Scientist: The surface this antibody Fv covers on its target, a Roadblock/LAMTOR2 domain-containing protein from Chloroflexota, combines a turn of small residues, a charged helical face and the chain's acidic tail.

The target sequence is: MPLPLDKLMHDLATYLRTPLDVVHDVYTLTVPLPGARFQVVSATIRPDHEGHQLIDFVSGVGQVYRGLDPWYLLAMNDKTMFCRVAVVRQMIFVVASQLLDTAQPQEVLIMLREVATTADRLEEQLFARDEN

The starting antibody is: VH: DVQLQESGPSLVKPSQTLSLTCSVTGDSVSRNGFSWIRKFPGNRLEYMGFVNHNGDTFYNPSLKSRISITRDTSKNQYYLDLNSVTTEDTATYYCANSGLKYWGQGTLVTVSA VL: DIVLTQSPATLSVTPGNSVSLSCRASQSIDDYLHWYQQKSHESPRLLIKYADSLMSGIPSRFSGSGSGTDFTLSINSVETEDFGMYFCQQSYTDPFTFGGGTKLEIK

Computed backbone of the complex, before any changes:
Amino acid sequence: MPLPLDKLMHDLATYLRTPLDVVHDVYTLTVPLPGARFQVVSATIRPDHEGHQLIDFVSGVGQVYRGLDPWYLLAMNDKTMFCRVAVVRQMIFVVASQLLDTAQPQEVLIMLREVATTADRLEEQLFARDEN
Amino acid sequence: DVQLQESGPSLVKPSQTLSLTCSVTGDSVSRNGFSWIRKFPGNRLEYMGFVNHNGDTFYNPSLKSRISITRDTSKNQYYLDLNSVTTEDTATYYCANSGLKYWGQGTLVTVSA
Amino acid sequence: DIVLTQSPATLSVTPGNSVSLSCRASQSIDDYLHWYQQKSHESPRLLIKYADSLMSGIPSRFSGSGSGTDFTLSINSVETEDFGMYFCQQSYTDPFTFGGGTKLEIK
Repeated sequence: MPLPLDKLMHDLATYLRTPLDVVHDVYTLTVPLPGARFQVVSATIRPDHEGHQLIDFVSGVGQVYRGLDPWYLLAMNDKTMFCRVAVVRQMIFVVASQLLDTAQPQEVLIMLREVATTADRLEEQLFARDEN
Repeated sequence: DVQLQESGPSLVKPSQTLSLTCSVTGDSVSRNGFSWIRKFPGNRLEYMGFVNHNGDTFYNPSLKSRISITRDTSKNQYYLDLNSVTTEDTATYYCANSGLKYWGQGTLVTVSA
Repeated sequence: DIVLTQSPATLSVTPGNSVSLSCRASQSIDDYLHWYQQKSHESPRLLIKYADSLMSGIPSRFSGSGSGTDFTLSINSVETEDFGMYFCQQSYTDPFTFGGGTKLEIK
């Protein structure tokens, strides 16, 4: 049975024991990660070309900068199972999409955690400076 | 730049509570999580626990209910309390950030009668 | 808890030679394995994150490899400042755990 996005997001937030914020149809939760780390992930709905509802899970990494190696980002996509690294309007995102009508909560949780962990890792590797 | 510094007593009697402070500069205990780690004589490292950006905590089950980690966001400090200490709690205690990249210098705490 | 087993416990090497240090996890931790150096009276120093990512400011003679359960830290042409303790640490799940360490000492 398909789940409404609202119920799915509330169930995920409850399971993760984290607050859920909803502003203008964007669902945002803070995914807890091991060792007191965390990553913000947002979810929205968009239709595909045939009218099916897609959930997009998105987590921001940071702004593209001079000297960023795009081959590094592309290689990361070989490591992930469900999510992908994308650059949109000079911003680096980690994104995963799922058909809402067929979404299985257990698989969505795995995908959500991958989005969060990939984004957190990239943020640390690309933007966490040891100097300065 | 992120810097952490431990402070507290260097000597504690058995059965008392070990209390340490970590002072944080260049980062915020209200925006990020922070951890306590200790190193025993013989070079064994143990992750003790953390306090998260929202004040939630995690404690290593090996410490059972003896550990408490708290924070004071107005002072940008976080604290370790370890109850009912024994000589086996003698160790160098470190504070560290959530990624374990930035560490304090460490403070040796000896538990002795 | 995930147990990390480091071997050997002690490794004696003449400066200029190369060494490899092993860390084995009790279950798969993907590449969530990190390497630290600790010299006497110092705090641990992060060398490598995520099995193979060399931290800024760490000499290129250090490298890491592995995934899953078996991990290796390699030091090409050991220098005198490299002697000390080396620890692996996993961040795959809470609580974080450390290996027992490998002491790198002069032969």

Colleague: All the structures and binding effects we discuss are computed, not measured. HC and LC mark the antibody's heavy and light chains, each numbered sequentially, and residues without a chain label are the target's. At the start, both chains gather around the turn at P34, G35 and A36, while the light chain also meets K79, R121, E124 and Q125 on the helices. Each candidate is compared with the parent sequence, meaning the best design so far.

Scientist: In CDR-L3, LC D94 rests on P34 and hydrogen-bonds to the G35 backbone, while LC F96 lies against both residues. LC D94->F with LC F96->I: keep or toss?

Colleague: Toss; predicted binding worsens greatly. The candidate has no reliable placement on the target, so its contacts are unknown. Phenylalanine cannot make the aspartate's hydrogen bond, which may matter, but either swap could be responsible.

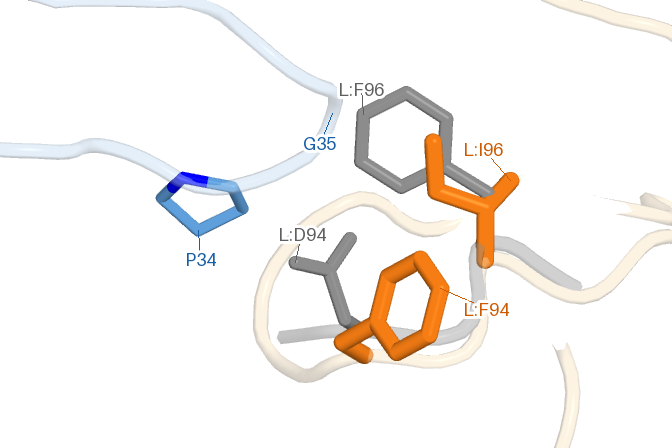
LC D94->F and LC F96->I laid onto the parent's pose by P34 and G35, with old side chains gray, new ones orange and target residues blue. Dashes in these pictures mark polar contacts in a single prediction; the discussion ignores those that don't recur across predictions.

Scientist: In CDR-H1, HC R31 grazes F38 and HC F34 grazes A36. Does HC R31->L with HC F34->Y strengthen binding?

Colleague: No, binding is predicted to weaken. Neither new residue holds a lasting contact. The old contacts are so marginal that they hardly explain the loss.

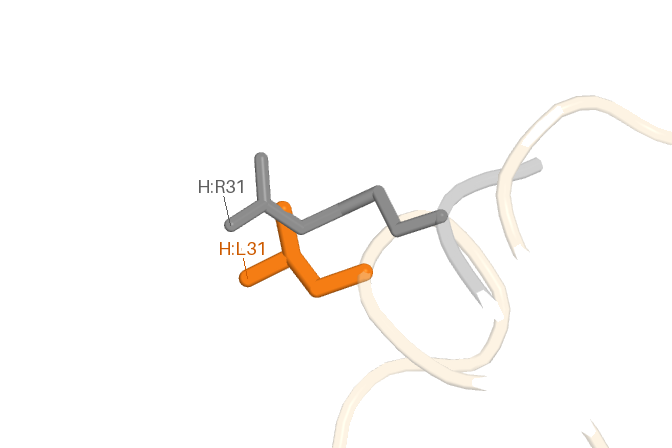
HC R31->L, with no target residue near enough to draw.

Scientist: HC H53, in CDR-H2, leans on F38. Is the HC H53->L candidate worse at binding than the parent sequence?

Colleague: Yes, it is predicted to be worse. Leucine still reaches F38, so contact alone seems insufficient. A flat histidine ring may suit that aromatic neighbor better than a branched side chain does.

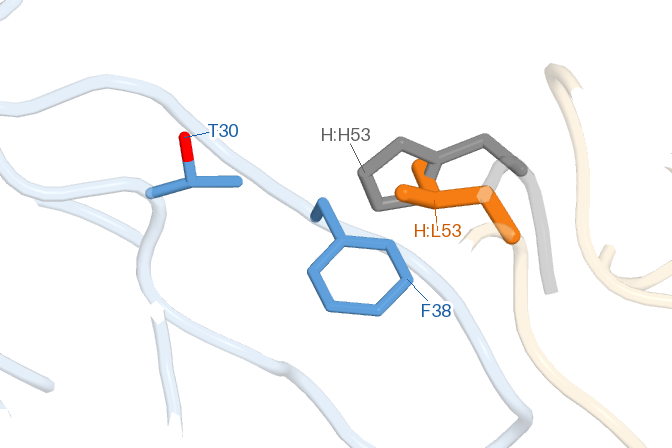
HC H53->L beside target T30 and F38.

Scientist: LC T93, in CDR-L3, only brushes P34. Keep or toss LC T93->V?

Colleague: Toss; computed binding is far worse, and no dependable bound arrangement emerges. Valine trades a hydroxyl for a methyl at nearly the same size. Perhaps that hydroxyl helps shape the loop, but the target contacts don't explain the drop.

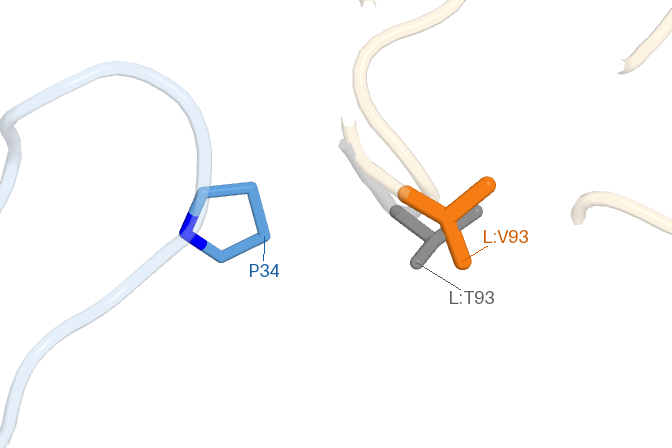
LC T93->V beside target P34.

Scientist: HC F50, in CDR-H2, covers G35 and A36, and LC F96 covers P34 and G35. Does HC F50->W with LC F96->L strengthen binding?

Colleague: Yes, it strengthens predicted binding, and both swaps enter the parent sequence. The tryptophan still covers G35 and A36, while the leucine touches only G35. Framework residue LC K49 also stops packing against E124. A larger ring paired with a smaller side chain may fit the turn more snugly, though neither swap can take the credit alone.

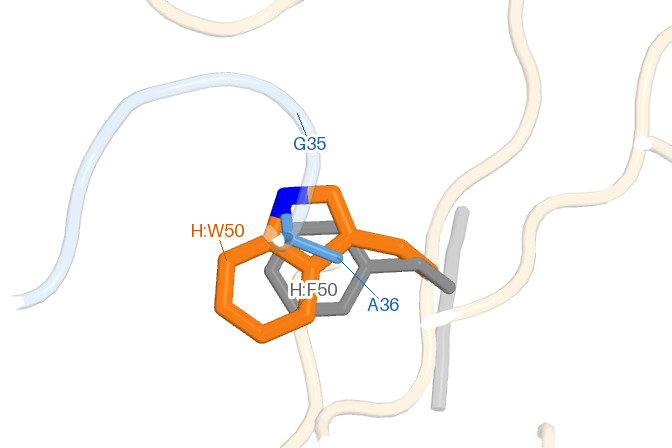
HC F50->W beside target G35 and A36.

Scientist: LC Y50, in CDR-L2, lies along R121 and Q125 and hydrogen-bonds to E124. Is LC Y50->P worse than the new parent sequence?

Colleague: Yes, modelled binding is worse. Proline retains only R121, and LC D31 loses its salt bridge to K79, although LC L96 now reaches P34. Proline probably lacks the reach and the hydroxyl needed to span this helix.

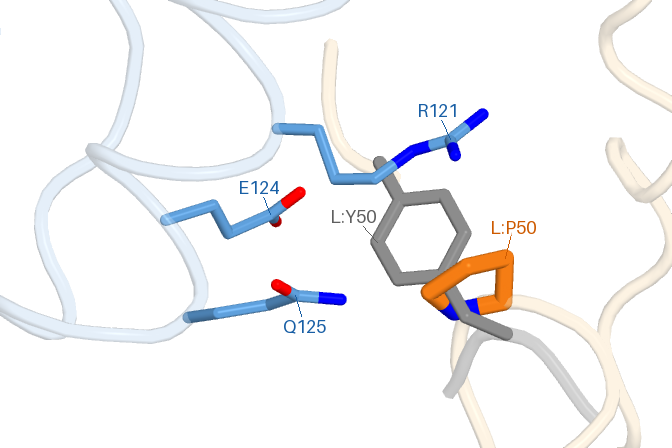
LC Y50->P beside target R121, E124 and Q125.

Scientist: Take that same tyrosine, spanning R121, E124 and Q125. LC Y50->E: keep or toss?

Colleague: Toss; predicted binding falls sharply. Glutamate packs and forms a salt bridge with R121 and hydrogen-bonds to Q125, and LC L96 reaches P34. But the hydrogen bond to E124 goes, as does the bridge from LC D31 to K79. A new charge pair apparently cannot replace the ring, and nearby E124 may repel the added acid.

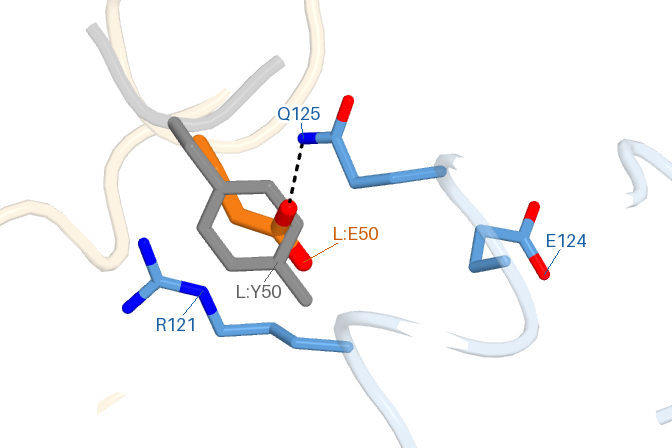
LC Y50->E beside target R121, E124 and Q125.

Scientist: LC Y92, in CDR-L3, makes only glancing contact with P34. Does LC Y92->K strengthen binding?

Colleague: Yes, binding is predicted to strengthen, so the lysine joins the parent sequence. It too only skims P34, which leaves the gain unexplained by contacts. An effect on loop shape or longer-range electrostatics is possible.

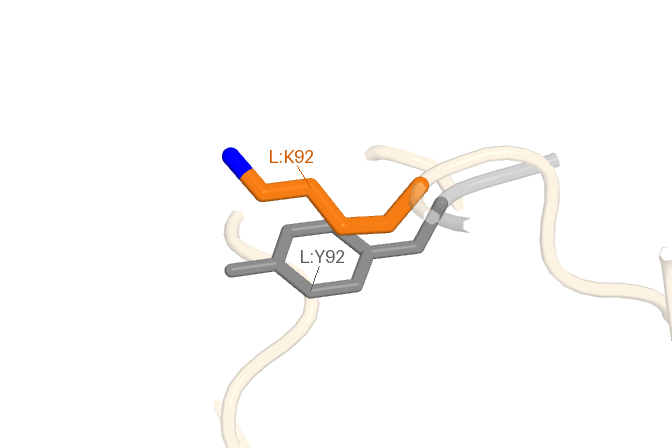
LC Y92->K, with no target residue near enough to draw.

Scientist: On either side of it, LC S91 and LC T93 each brush P34. Is LC S91->W with LC T93->V worse than the parent sequence?

Colleague: Yes, far worse in the predictions. The tryptophan hydrogen-bonds to the P34 backbone and presses against R37, while the valine still scarcely meets P34. Since the valine swap does badly alone in an earlier parent, it may be the cause here too. The tryptophan's own effect is unresolved.

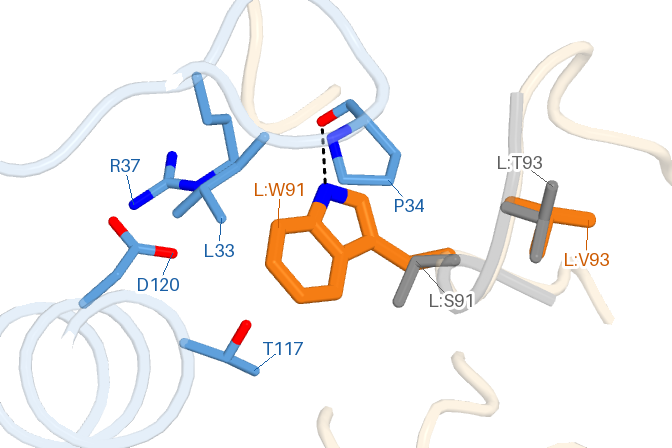
LC S91->W and LC T93->V among target L33, P34, R37, T117 and D120.

Scientist: In the current parent, HC Y102 of CDR-H3 sits against D130 and hydrogen-bonds to it, and LC Y50 still spans R121, E124 and Q125. HC Y102->S with LC Y50->E: keep or toss?

Colleague: Toss; binding is expected to be much weaker. The serine has no stable contact, and the glutamate again pairs with R121 and bonds to Q125. LC D31 loses K79, and LC S53 loses its hydrogen bond to Q125. The glutamate swap could account for much of this, so the serine's cost is unclear.

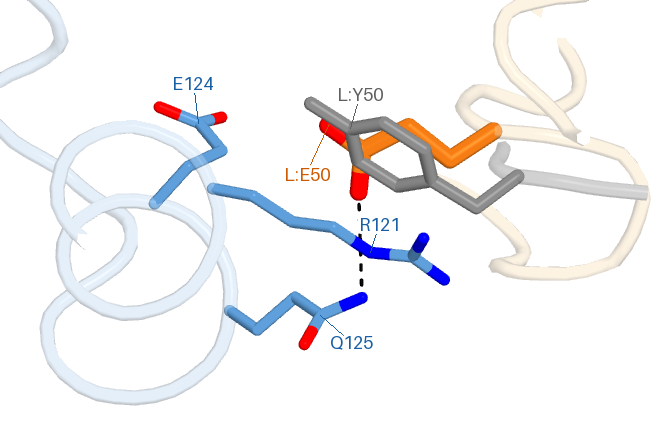
The LC Y50->E swap of this pair, beside target R121, E124 and Q125.

Scientist: HC V51, in CDR-H2, hardly reaches A36. Does HC V51->I strengthen binding?

Colleague: No, predicted binding stays about the same, and the parent sequence keeps valine. Isoleucine is just as marginal at A36, so its extra carbon probably adds nothing to the interface.

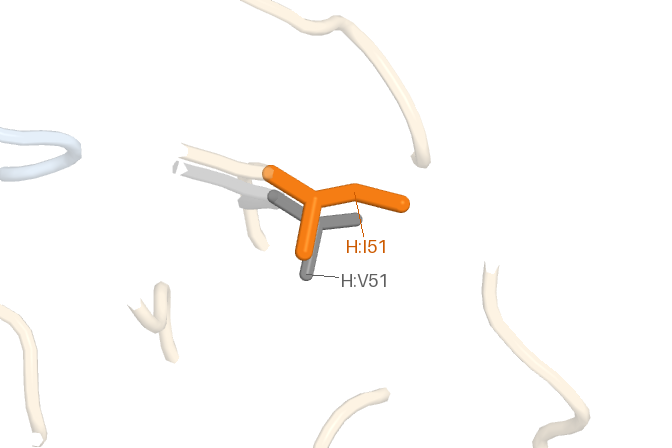
HC V51->I, with no target residue near enough to draw.

Scientist: LC S53, in CDR-L2, hydrogen-bonds to Q125. Is LC S53->E worse than the parent sequence?

Colleague: No, it is predicted to bind better, and it is carried forward. Glutamate keeps the Q125 bond, packs against and hydrogen-bonds to Y72, and forms a salt bridge with R121. HC Y102 also settles against N132 and bonds to its backbone. The longer side chain likely reaches partners that serine cannot, and here an acid pairs with R121 while LC Y50 stays in place.

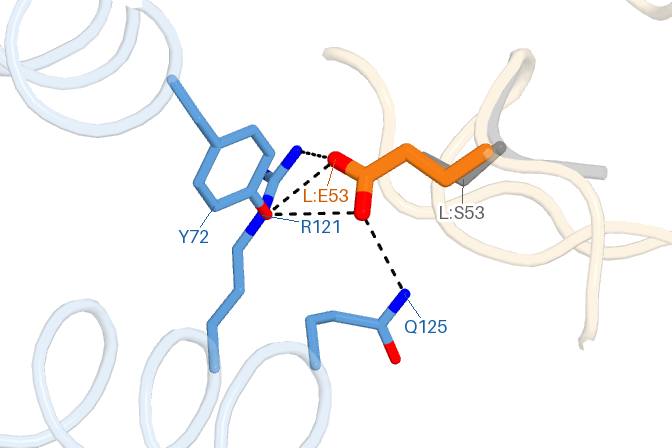
LC S53->E beside target Y72, R121 and Q125.

Scientist: Now HC W50 covers G35 and A36, and LC E53 engages Y72, R121 and Q125. Does HC W50->F with LC E53->S, restoring both starting residues, strengthen binding?

Colleague: No, computed binding gets weaker, so the parent sequence stands. Phenylalanine covers the same residues, but serine holds only Q125, and HC Y102 lets go of N132. Losing the glutamate's contacts could explain the result, so this doesn't establish the tryptophan's separate worth.

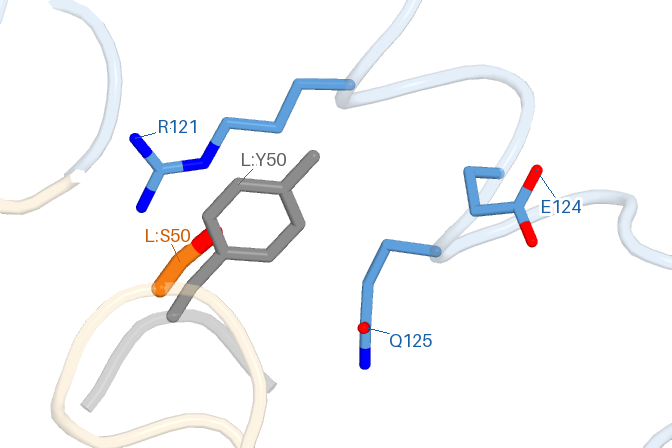
LC Y50->S beside target R121, E124 and Q125.



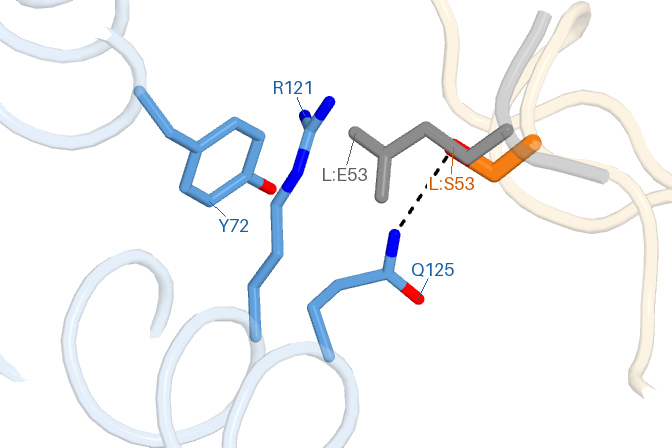
LC E53->S beside target Y72, R121 and Q125.

Scientist: One candidate belongs just before that reversal, on the same parent sequence. HC N97, in CDR-H3, has no lasting target contact, and LC Y50 spans R121, E124 and Q125. HC N97->L with LC Y50->S: keep or toss?

Colleague: Toss; predicted binding worsens greatly. The leucine finds no stable partner, and the serine only grazes R121. HC N52 also loses A36, and the hydrogen bonds from HC S98 to R37 and from HC Y102 to N132 vanish. Removing the ring probably hurts again, though the leucine may also disturb its loop.

Scientist: Which design comes out best overall?

Colleague: The one carrying HC F50->W, LC S53->E, LC Y92->K and LC F96->L. It is predicted to bind far better than the start, with a confidently modelled interface.

Its sequence is: VH: DVQLQESGPSLVKPSQTLSLTCSVTGDSVSRNGFSWIRKFPGNRLEYMGWVNHNGDTFYNPSLKSRISITRDTSKNQYYLDLNSVTTEDTATYYCANSGLKYWGQGTLVTVSA VL: DIVLTQSPATLSVTPGNSVSLSCRASQSIDDYLHWYQQKSHESPRLLIKYADELMSGIPSRFSGSGSGTDFTLSINSVETEDFGMYFCQQSKTDPLTFGGGTKLEIK

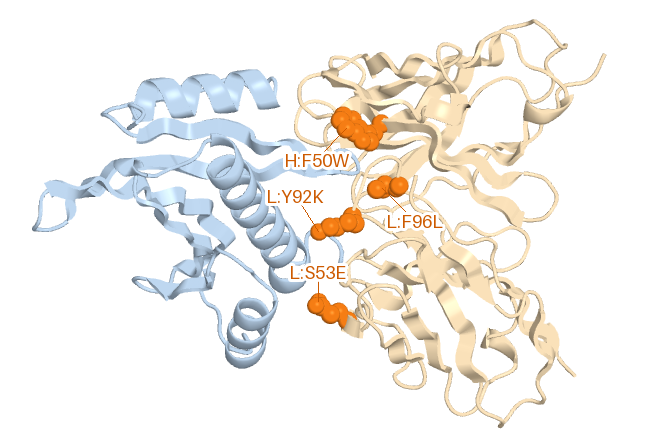
The whole final complex, with the target pale blue, the antibody pale orange and side chains that differ from the start as orange spheres.

Scientist: So what does this target want from a binder?

Colleague: On the helices, the predictions favor tyrosine at LC 50, lying across R121 and Q125 and bonding to E124, with a long acidic side chain at LC 53 reaching Y72 and R121. LC D31 and LC K49 supply complementary charges, though no swap tests them.

Around the turn, they favor the large ring of HC W50 together with the smaller LC L96, and histidine over leucine at HC 53 against F38. In CDR-L3 they favor lysine at LC 92, threonine at LC 93 and, less certainly, the aspartate at LC 94 that bonds to the G35 backbone. HC K101 and HC Y102 hold the tail through hydrogen bonds to its backbone.

They argue against trading LC Y50 for a small or acidic residue, putting valine at LC 93, or assuming that a new salt bridge repays the packing it replaces.